# Side-chain changes in a minibinder against a bacterial HNH domain-containing protein

Target, a bacterial HNH domain-containing protein: MTTGSENDTDPSGPTCGPELPALLPDQCQLCRRITRKGTTRHHLIPRRCHRNKWFKKRFTREQMQQTIPLCRDCHSAIHRFVPSEKELGRNYGTVQALLSHDRIRDFVAWVRHRR

Starting minibinder, 77 residues: QPYQSPEHLFAADEQLDLAEALMESVRESPGLSEGTRRTFLRQAREIRRKLRAGVPPTFRMFETLFDIAASVAKADQ

Predicted starting complex, target first:
């Protein structure tokens, strides 16, 4: 009568899944705005950390060179809310980690609606 | 370049723009208490007054504006 095992053989549409949108030129990685002053590069592992033994043991040179583009507002906000560059590198070295910080998250929510 | 070097400090017009946007957000915030709203408006107005009078922008002014912004967003969640 009823066969309950249907399932993962159900292709329902175009299979080209959505990729995460690439950033546009001068688009901020955190708030996603494009602002008149453009972006600057933020080292996810701040440069002052690159000679530190704790970081050298845990990250490759390639990882330490990774940067993201940030608008002036967001770039300043992360340093305002995490003034210790060691803490920034240890605990906030990815975009996901930055956005997990309550004050950074809240500021980004505010600034994204600013025009 | 260092976060607080002179070339990274927000210019007076940028801080004025931020203060104006914040004053609007503070006035319209549904989540702020009336006391907090008055305090944030007073702080942003004072920064605007100083910058309009030609007082050079400072990092403390800038940091105050950022703190207000995060607090408004928090209150409105």
């Amino acid at each position: 009568m009823t066969t309950g095992s249907e399932n993962d053989t159900d292709p329902s549409g175009p299979t080209c899944g959505p990729e995460l949108p690439a950033l546009l030129p001068d688009q901020c990685q955190l708030c996603r705005r494009i602002t008149r002053k453009g972006t600057t590069r933020h080292h996810l592992i701040p440069r002052r950390c690159h000679r530190n033994k704790w970081f050298k043991k845990r990250f490759t040179r390639e990882q330490m060179q990774q940067t993201i583009p940030l608008c002036r507002d967001c770039h300043s906000a992360i340093h305002r809310f995490v003034p210790s560059e060691k803490e920034l590198g240890r605990n906030y070295g990815t975009v996901q980690a930055l956005l997990s910080h309550d004050r950074i998250r809240d500021f980004v929510a505010w600034v994204r609606h600013r025009r | 370049q260092p976060y607080q070097s002179p070339e990274h400090l927000f210019a007076a017009d940028e801080q004025l723009d931020l203060a104006e946007a914040l004053m609007e957000s503070v006035r319209e915030s549904p989540g702020l208490s009336e006391g907090t709203r008055r305090t944030f408006l007073r702080q942003a107005r004072e920064i605007r007054r100083k910058l309009r009078a030609g007082v050079p922008p400072t990092f403390r002014m800038f940091e105050t504006l950022f703190d207000i912004a995060a607090s408004v967003a928090k209150a409105d969640q």

The site on the target is mostly helical. One stretch presents R72, D73, S76, A77, H79 and R80, and another presents R103, D106 and the aromatic residues F107 and W110. Target loops add positive charge through K37 and R114. The binder meets this surface with its N-terminal loop, helix 1 and helix 3.

All structures and outcomes here are computed, and none is confirmed by experiment. Each step makes a change to the reference, the best design so far, and is compared with it.

## Step 1: F10→L

F10, in the binder's N-terminal loop, rests against target R72 and D73. The F10→L change is predicted to strengthen binding to the target, and the variant becomes the reference.

L10 keeps the contact with R72 and meets target S76 in place of D73, while binder H8 gains a contact with target H79. The smaller, still hydrophobic side chain may let the loop settle more comfortably along the target helix.

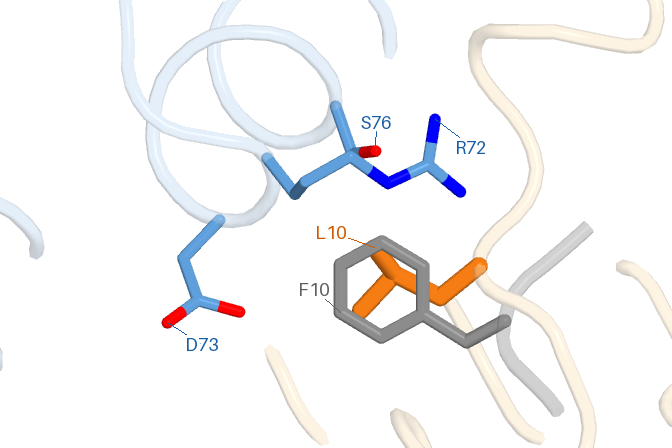
F10→L, with the old side chain in gray, the new one in orange, and target R72, D73 and S76 in blue. Here and below, any dashes link polar atoms that lie close in one sampled model; some don't hold up in repeat predictions, and the text doesn't count them.

## Step 2: A21→V

A21, on binder helix 1, lies against target W110. With A21→V, predicted binding suffers badly, and alanine stays.

V21 touches both W110 and target R114, so the loss does not come from a missing contact at this position. Valine probably crowds a space suited to a methyl group, and its β-branched shape is also less favorable in a helix.

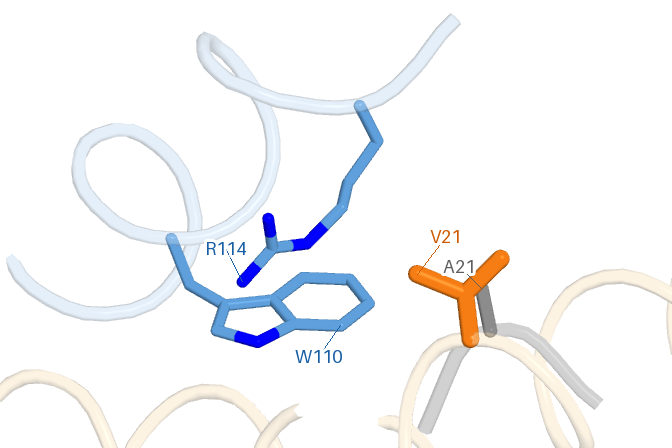
A21→V beside target W110 and R114.

## Step 3: E14→D

E14, on binder helix 1, lies along target K37 and R72 and forms salt bridges with both. E14→D has essentially no effect on predicted binding, and the reference keeps glutamate.

The shorter D14 holds on to K37 but no longer reaches R72, and binder F62 picks up target R80. The bridge to R72 appears dispensable, at least while the one to K37 remains.

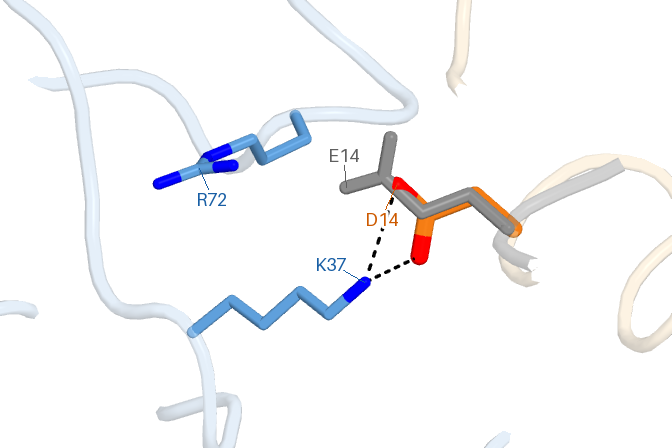
E14→D with target K37 and R72.

## Step 4: S71→W

S71, on binder helix 3, only grazes target R103. S71→W is computed to be unfavorable for binding and is not kept.

W71 finds no stable partner on the target, and binder D67 loses its salt bridge with R103. The large ring may disturb this polar edge of the interface while offering nothing in return.

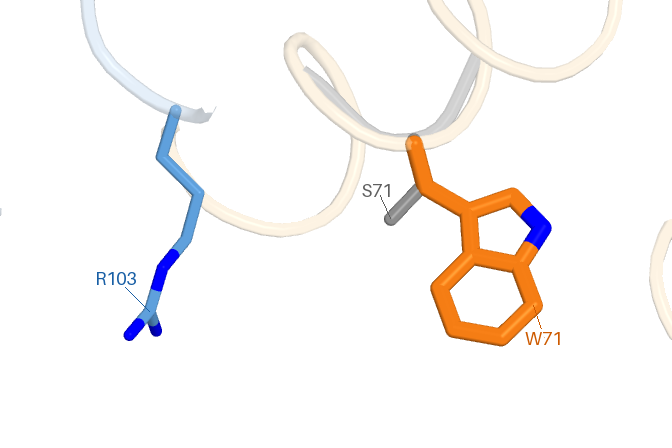
S71→W near target R103.

## Step 5: A70→F

A70, on binder helix 3, sits against target F107. A70→F is predicted to weaken binding to the target sharply, so the reference stands.

F70 contacts target R103 and D106 instead of F107, and binder F62 gains a contact with target R80. The likely explanation is that a phenyl ring cannot fit where the methyl group sits, which spoils the close approach of the helices.

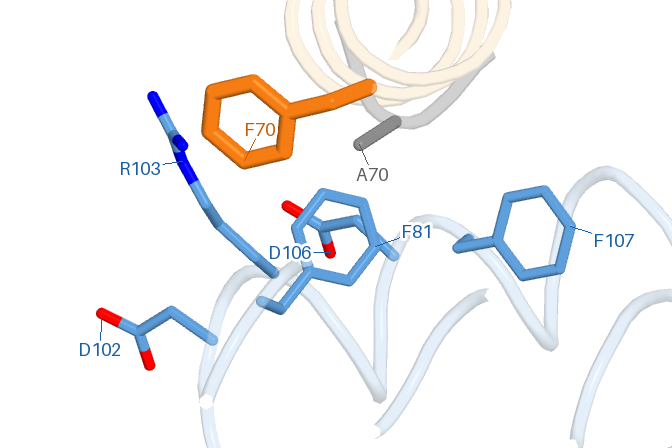
A70→F among target F81, D102, R103, D106 and F107.

## Step 6: E63→G

E63, on binder helix 3, leans on target R80 without forming a salt bridge. With E63→G, modelled binding improves, and the change joins F10→L in the reference.

G63 hardly reaches R80, while elsewhere binder D13 forms a salt bridge with target R36. Glycine usually destabilizes a helix, so the benefit may come from removing a long side chain that fits awkwardly, allowing the binder to seat differently.

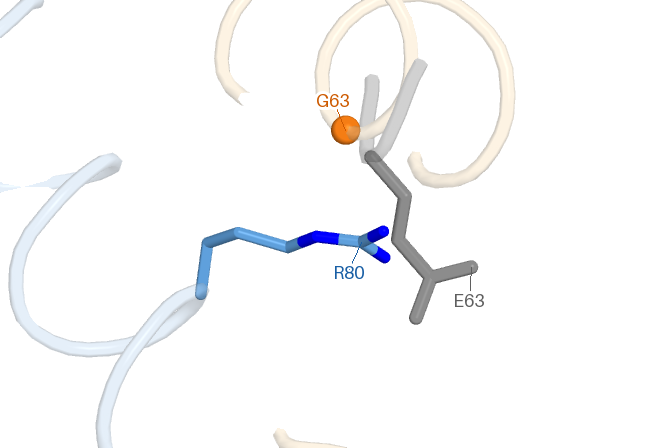
E63→G next to target R80.

## Step 7: D67→Y

D67, on binder helix 3, forms a salt bridge with target R80. D67→Y has little effect on computed binding and is not carried forward.

Y67 gives up the bridge and lies against target R103, while binder F62 comes into contact with R80. The new packing may roughly offset the lost charge pair.

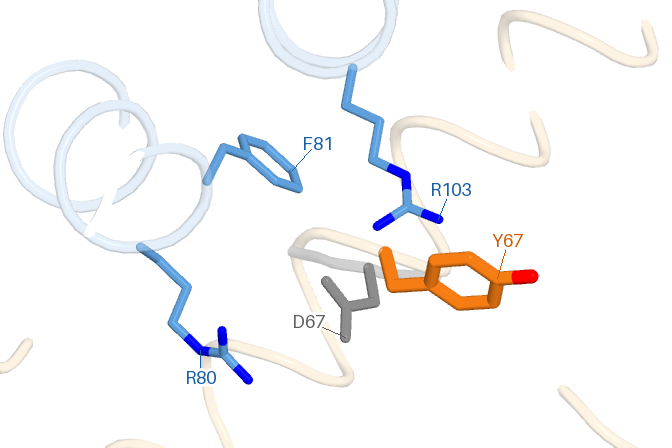
D67→Y with target R80, F81 and R103.

## Step 8: F66→L

F66, on binder helix 3, nestles among target S76, A77, R80, F81 and F107. F66→L is about neutral for predicted binding, and phenylalanine stays.

L66 retains all these partners except S76. The salt bridges from binder D13 to target R36 and from binder D67 to target R80 disappear, as does the backbone hydrogen bond between binder L9 and target R72. Leucine seems to cover the patch adequately, suggesting that an aromatic ring is not essential here.

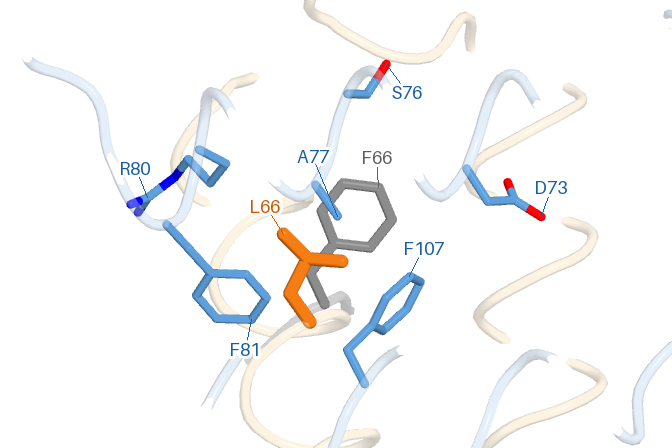
F66→L amid target D73, S76, A77, R80, F81 and F107.

## Step 9: L18→Y

L18, on binder helix 1, contacts target W110 and R114. L18→Y is predicted to weaken binding to the target greatly and is dropped.

Y18 still touches W110, leaves R114 and extends to target D73 and F107. Binder D13 also loses its bridge to target R36. Tyrosine may be too long and rigid for this space, and it could bring a hydroxyl into poorly hydrated surroundings.

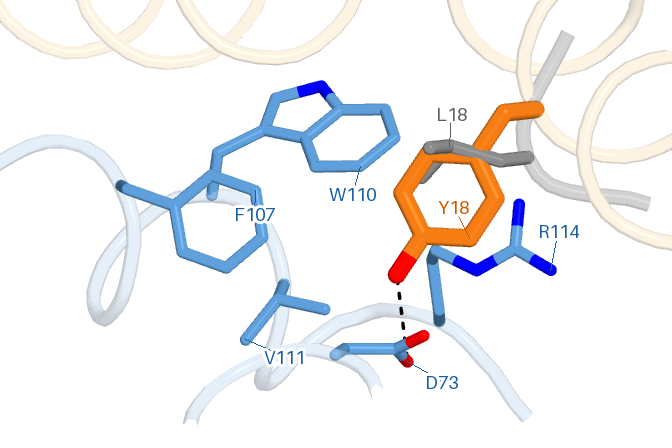
L18→Y with target D73, F107, W110, V111 and R114.

## Step 10: F62→Q

F62, on binder helix 3, rests on target S76. With F62→Q, predicted binding improves, and the reference now carries F10→L + E63→G + F62→Q.

Q62 only brushes S76, and no new contact explains the gain. One possibility is that a flexible polar side chain suits this polar part of the target better than a phenyl ring does.

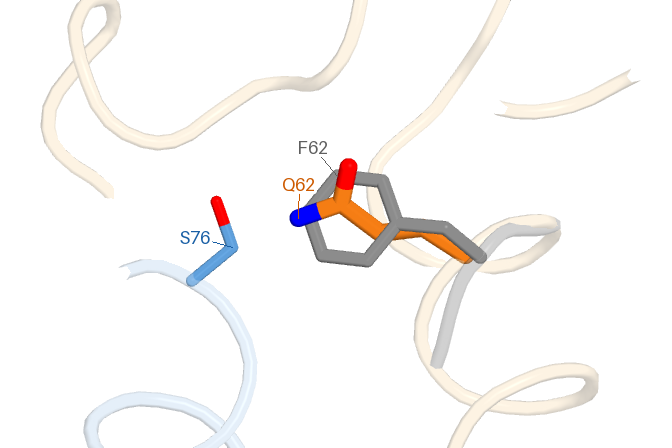
F62→Q beside target S76.

## Step 11: G63→D

G63, on binder helix 3, makes only marginal contact with target R80. G63→D has no appreciable effect on modelled binding, so glycine remains.

D63 restores contact with R80, while binder Y3 loses its packing against target R48. Since aspartate matches glycine, glutamate's disadvantage in step 6 may lie in its length more than its charge, although neighboring binder position 62 differs between the two comparisons.

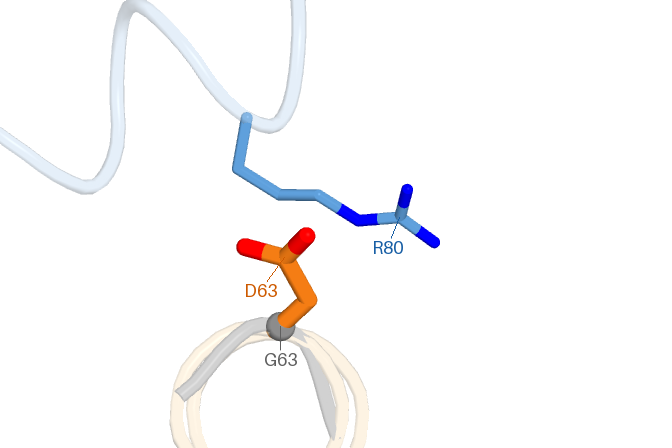
G63→D next to target R80.

## Step 12: L22→F

L22, on binder helix 1, lies against target W110. L22→F is unfavorable for predicted binding, and leucine is retained.

F22 also touches W110, and binder D67 gains a backbone hydrogen bond with target R103. The contacts alone do not account for the loss. A flat, rigid ring may simply fit beside the tryptophan less well than leucine does.

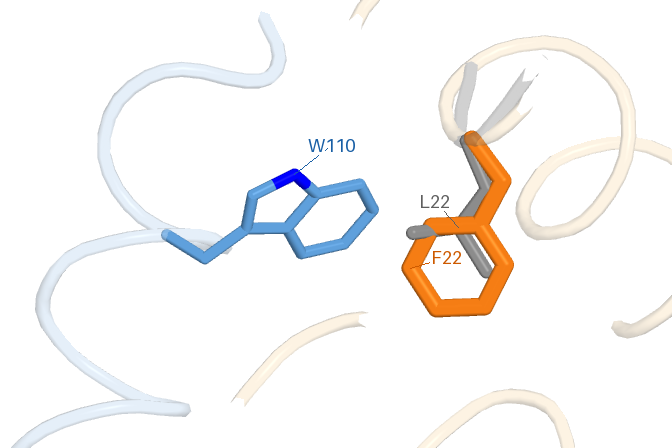
L22→F beside target W110.

## Step 13: L9→W

L9, in the binder's N-terminal loop, engages target R72 through a backbone hydrogen bond. L9→W is expected to leave binding to the target much as it is, and the reference is unchanged.

W9 makes the same bond. Binder L18 gains a contact with target R114, and binder E14 loses its packing against R72. Position 9 probably tolerates the larger residue because it interacts through the main chain.

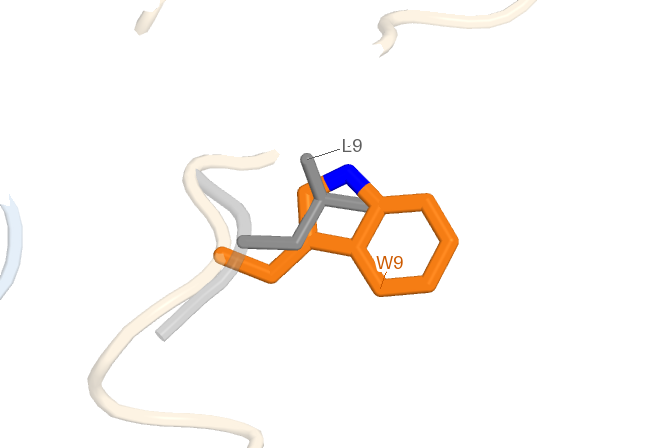
L9→W, with no target residue near enough to be drawn.

## Step 14: L10→Q

L10, in the same binder loop, sits against target R72 and S76. With L10→Q, computed binding suffers, and leucine stays.

Q10 only skims target K37 and R72. Binder H8 loses its contact with target H75 and its backbone hydrogen bond with S76, and binder Y3 no longer lies against target R48, although binder V72 gains target W110. Together with step 1, this suggests that a medium-sized hydrophobic residue anchors the loop better than a polar amide or a larger ring.

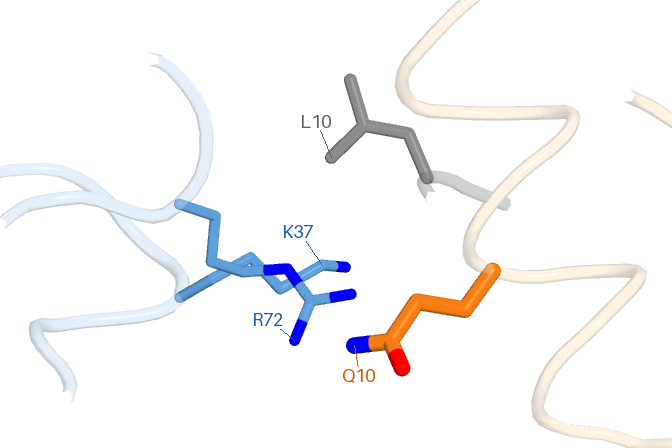
L10→Q with target K37 and R72, the old binder superimposed on the new pose.

## Step 15: Q77→V

Q77, the binder's C-terminal residue, forms a hydrogen bond with target D106. Q77→V makes little difference to predicted binding and is not adopted.

V77 has no lasting contact with the target, and binder Y3 loses its packing against target R48. A hydrogen bond at a chain end is probably worth little, since such ends tend to be mobile and water competes for the same groups.

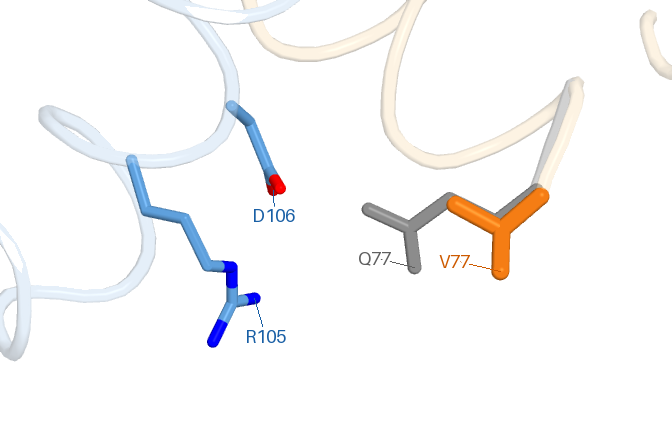
Q77→V near target R105 and D106.

## Step 16: Y3→G

Y3, near the binder's N-terminus, lies against target R48 and forms a hydrogen bond with it. Y3→G is roughly neutral for modelled binding, and the reference keeps tyrosine.

G3 instead makes a main-chain hydrogen bond with the backbone of target P83. Either this compensates for the lost contacts, or the tip of the loop contributes little in both arrangements.

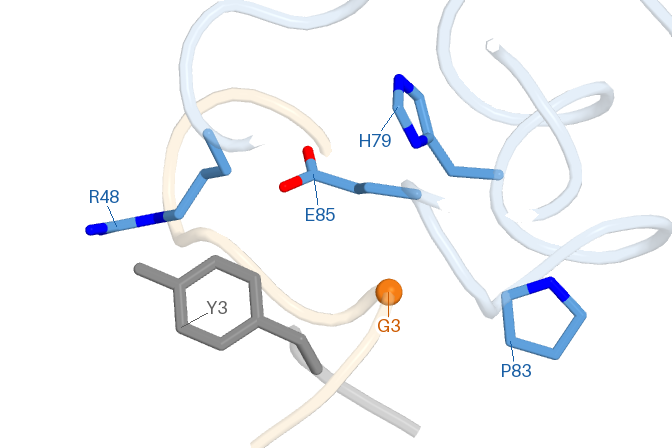
Y3→G with target R48, H79, P83 and E85.

## Step 17: L22→Y

L22, on binder helix 1, has target W110 as its partner. L22→Y is predicted to weaken binding to the target severely and is not kept.

Y22 still touches W110, but binder A70 trades target D106 and F107 for R103, and binder K74 moves away from target R105. Both aromatic replacements thus fare worse than leucine. Tyrosine's added hydroxyl may worsen the poor fit of the ring enough to shift helix 3, at a cost that separating two positive charges does not repay.

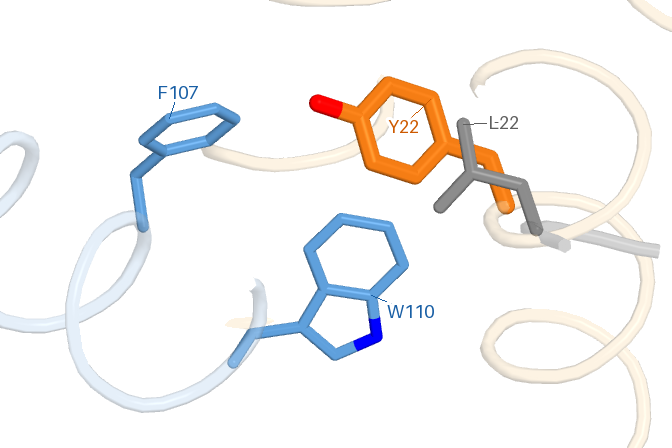
L22→Y with target F107 and W110.

## The final design: F10→L + F62→Q + E63→G

The best design of the series is the reference reached in step 10: QPYQSPEHLLAADEQLDLAEALMESVRESPGLSEGTRRTFLRQAREIRRKLRAGVPPTFRMQGTLFDIAASVAKADQ

Its predicted binding is far better than that of the starting design, and its interface is modelled with confidence. Each retained change replaces a side chain with a smaller one along the target helix that runs from R72 to R80.

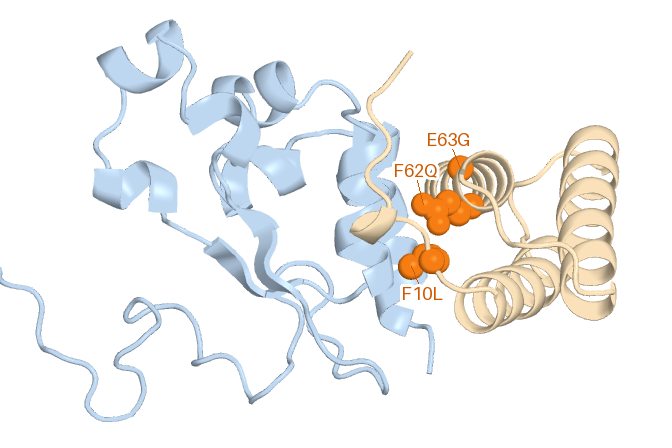
The whole final complex, with the target in pale blue, the binder in pale orange, and the side chains that differ from the start as orange spheres.

## What the predictions favor against this target

The predictions favor compact side chains around target F107 and W110. Binder L18, A21, L22, A69, A70 and A73 cover these rings, and binder S25 adds hydrogen bonds to target W110 and R114. Among the residues compared, leucine is preferred at binder positions 18 and 22, and alanine at 21 and 70. Binder position 66 spans target A77, R80, F81 and F107 and accepts either phenylalanine or leucine.

Along target R72 to R80, the favored binder residues are leucine at 10, glutamine over phenylalanine at 62, and glycine or the short aspartate at 63. Binder D13, E14, D17 and D67 pair with the target's lysine and arginines, although the changes at 14 and 67 suggest that individual salt bridges can be spared. Binder positions 3, 9 and 77 tolerate the replacements tried.

Above all, the predictions argue against added bulk facing target F107 and W110, whether aromatic rings at binder positions 18, 22 and 70 or even valine at 21. They also disfavor glutamine at 10 and tryptophan at 71.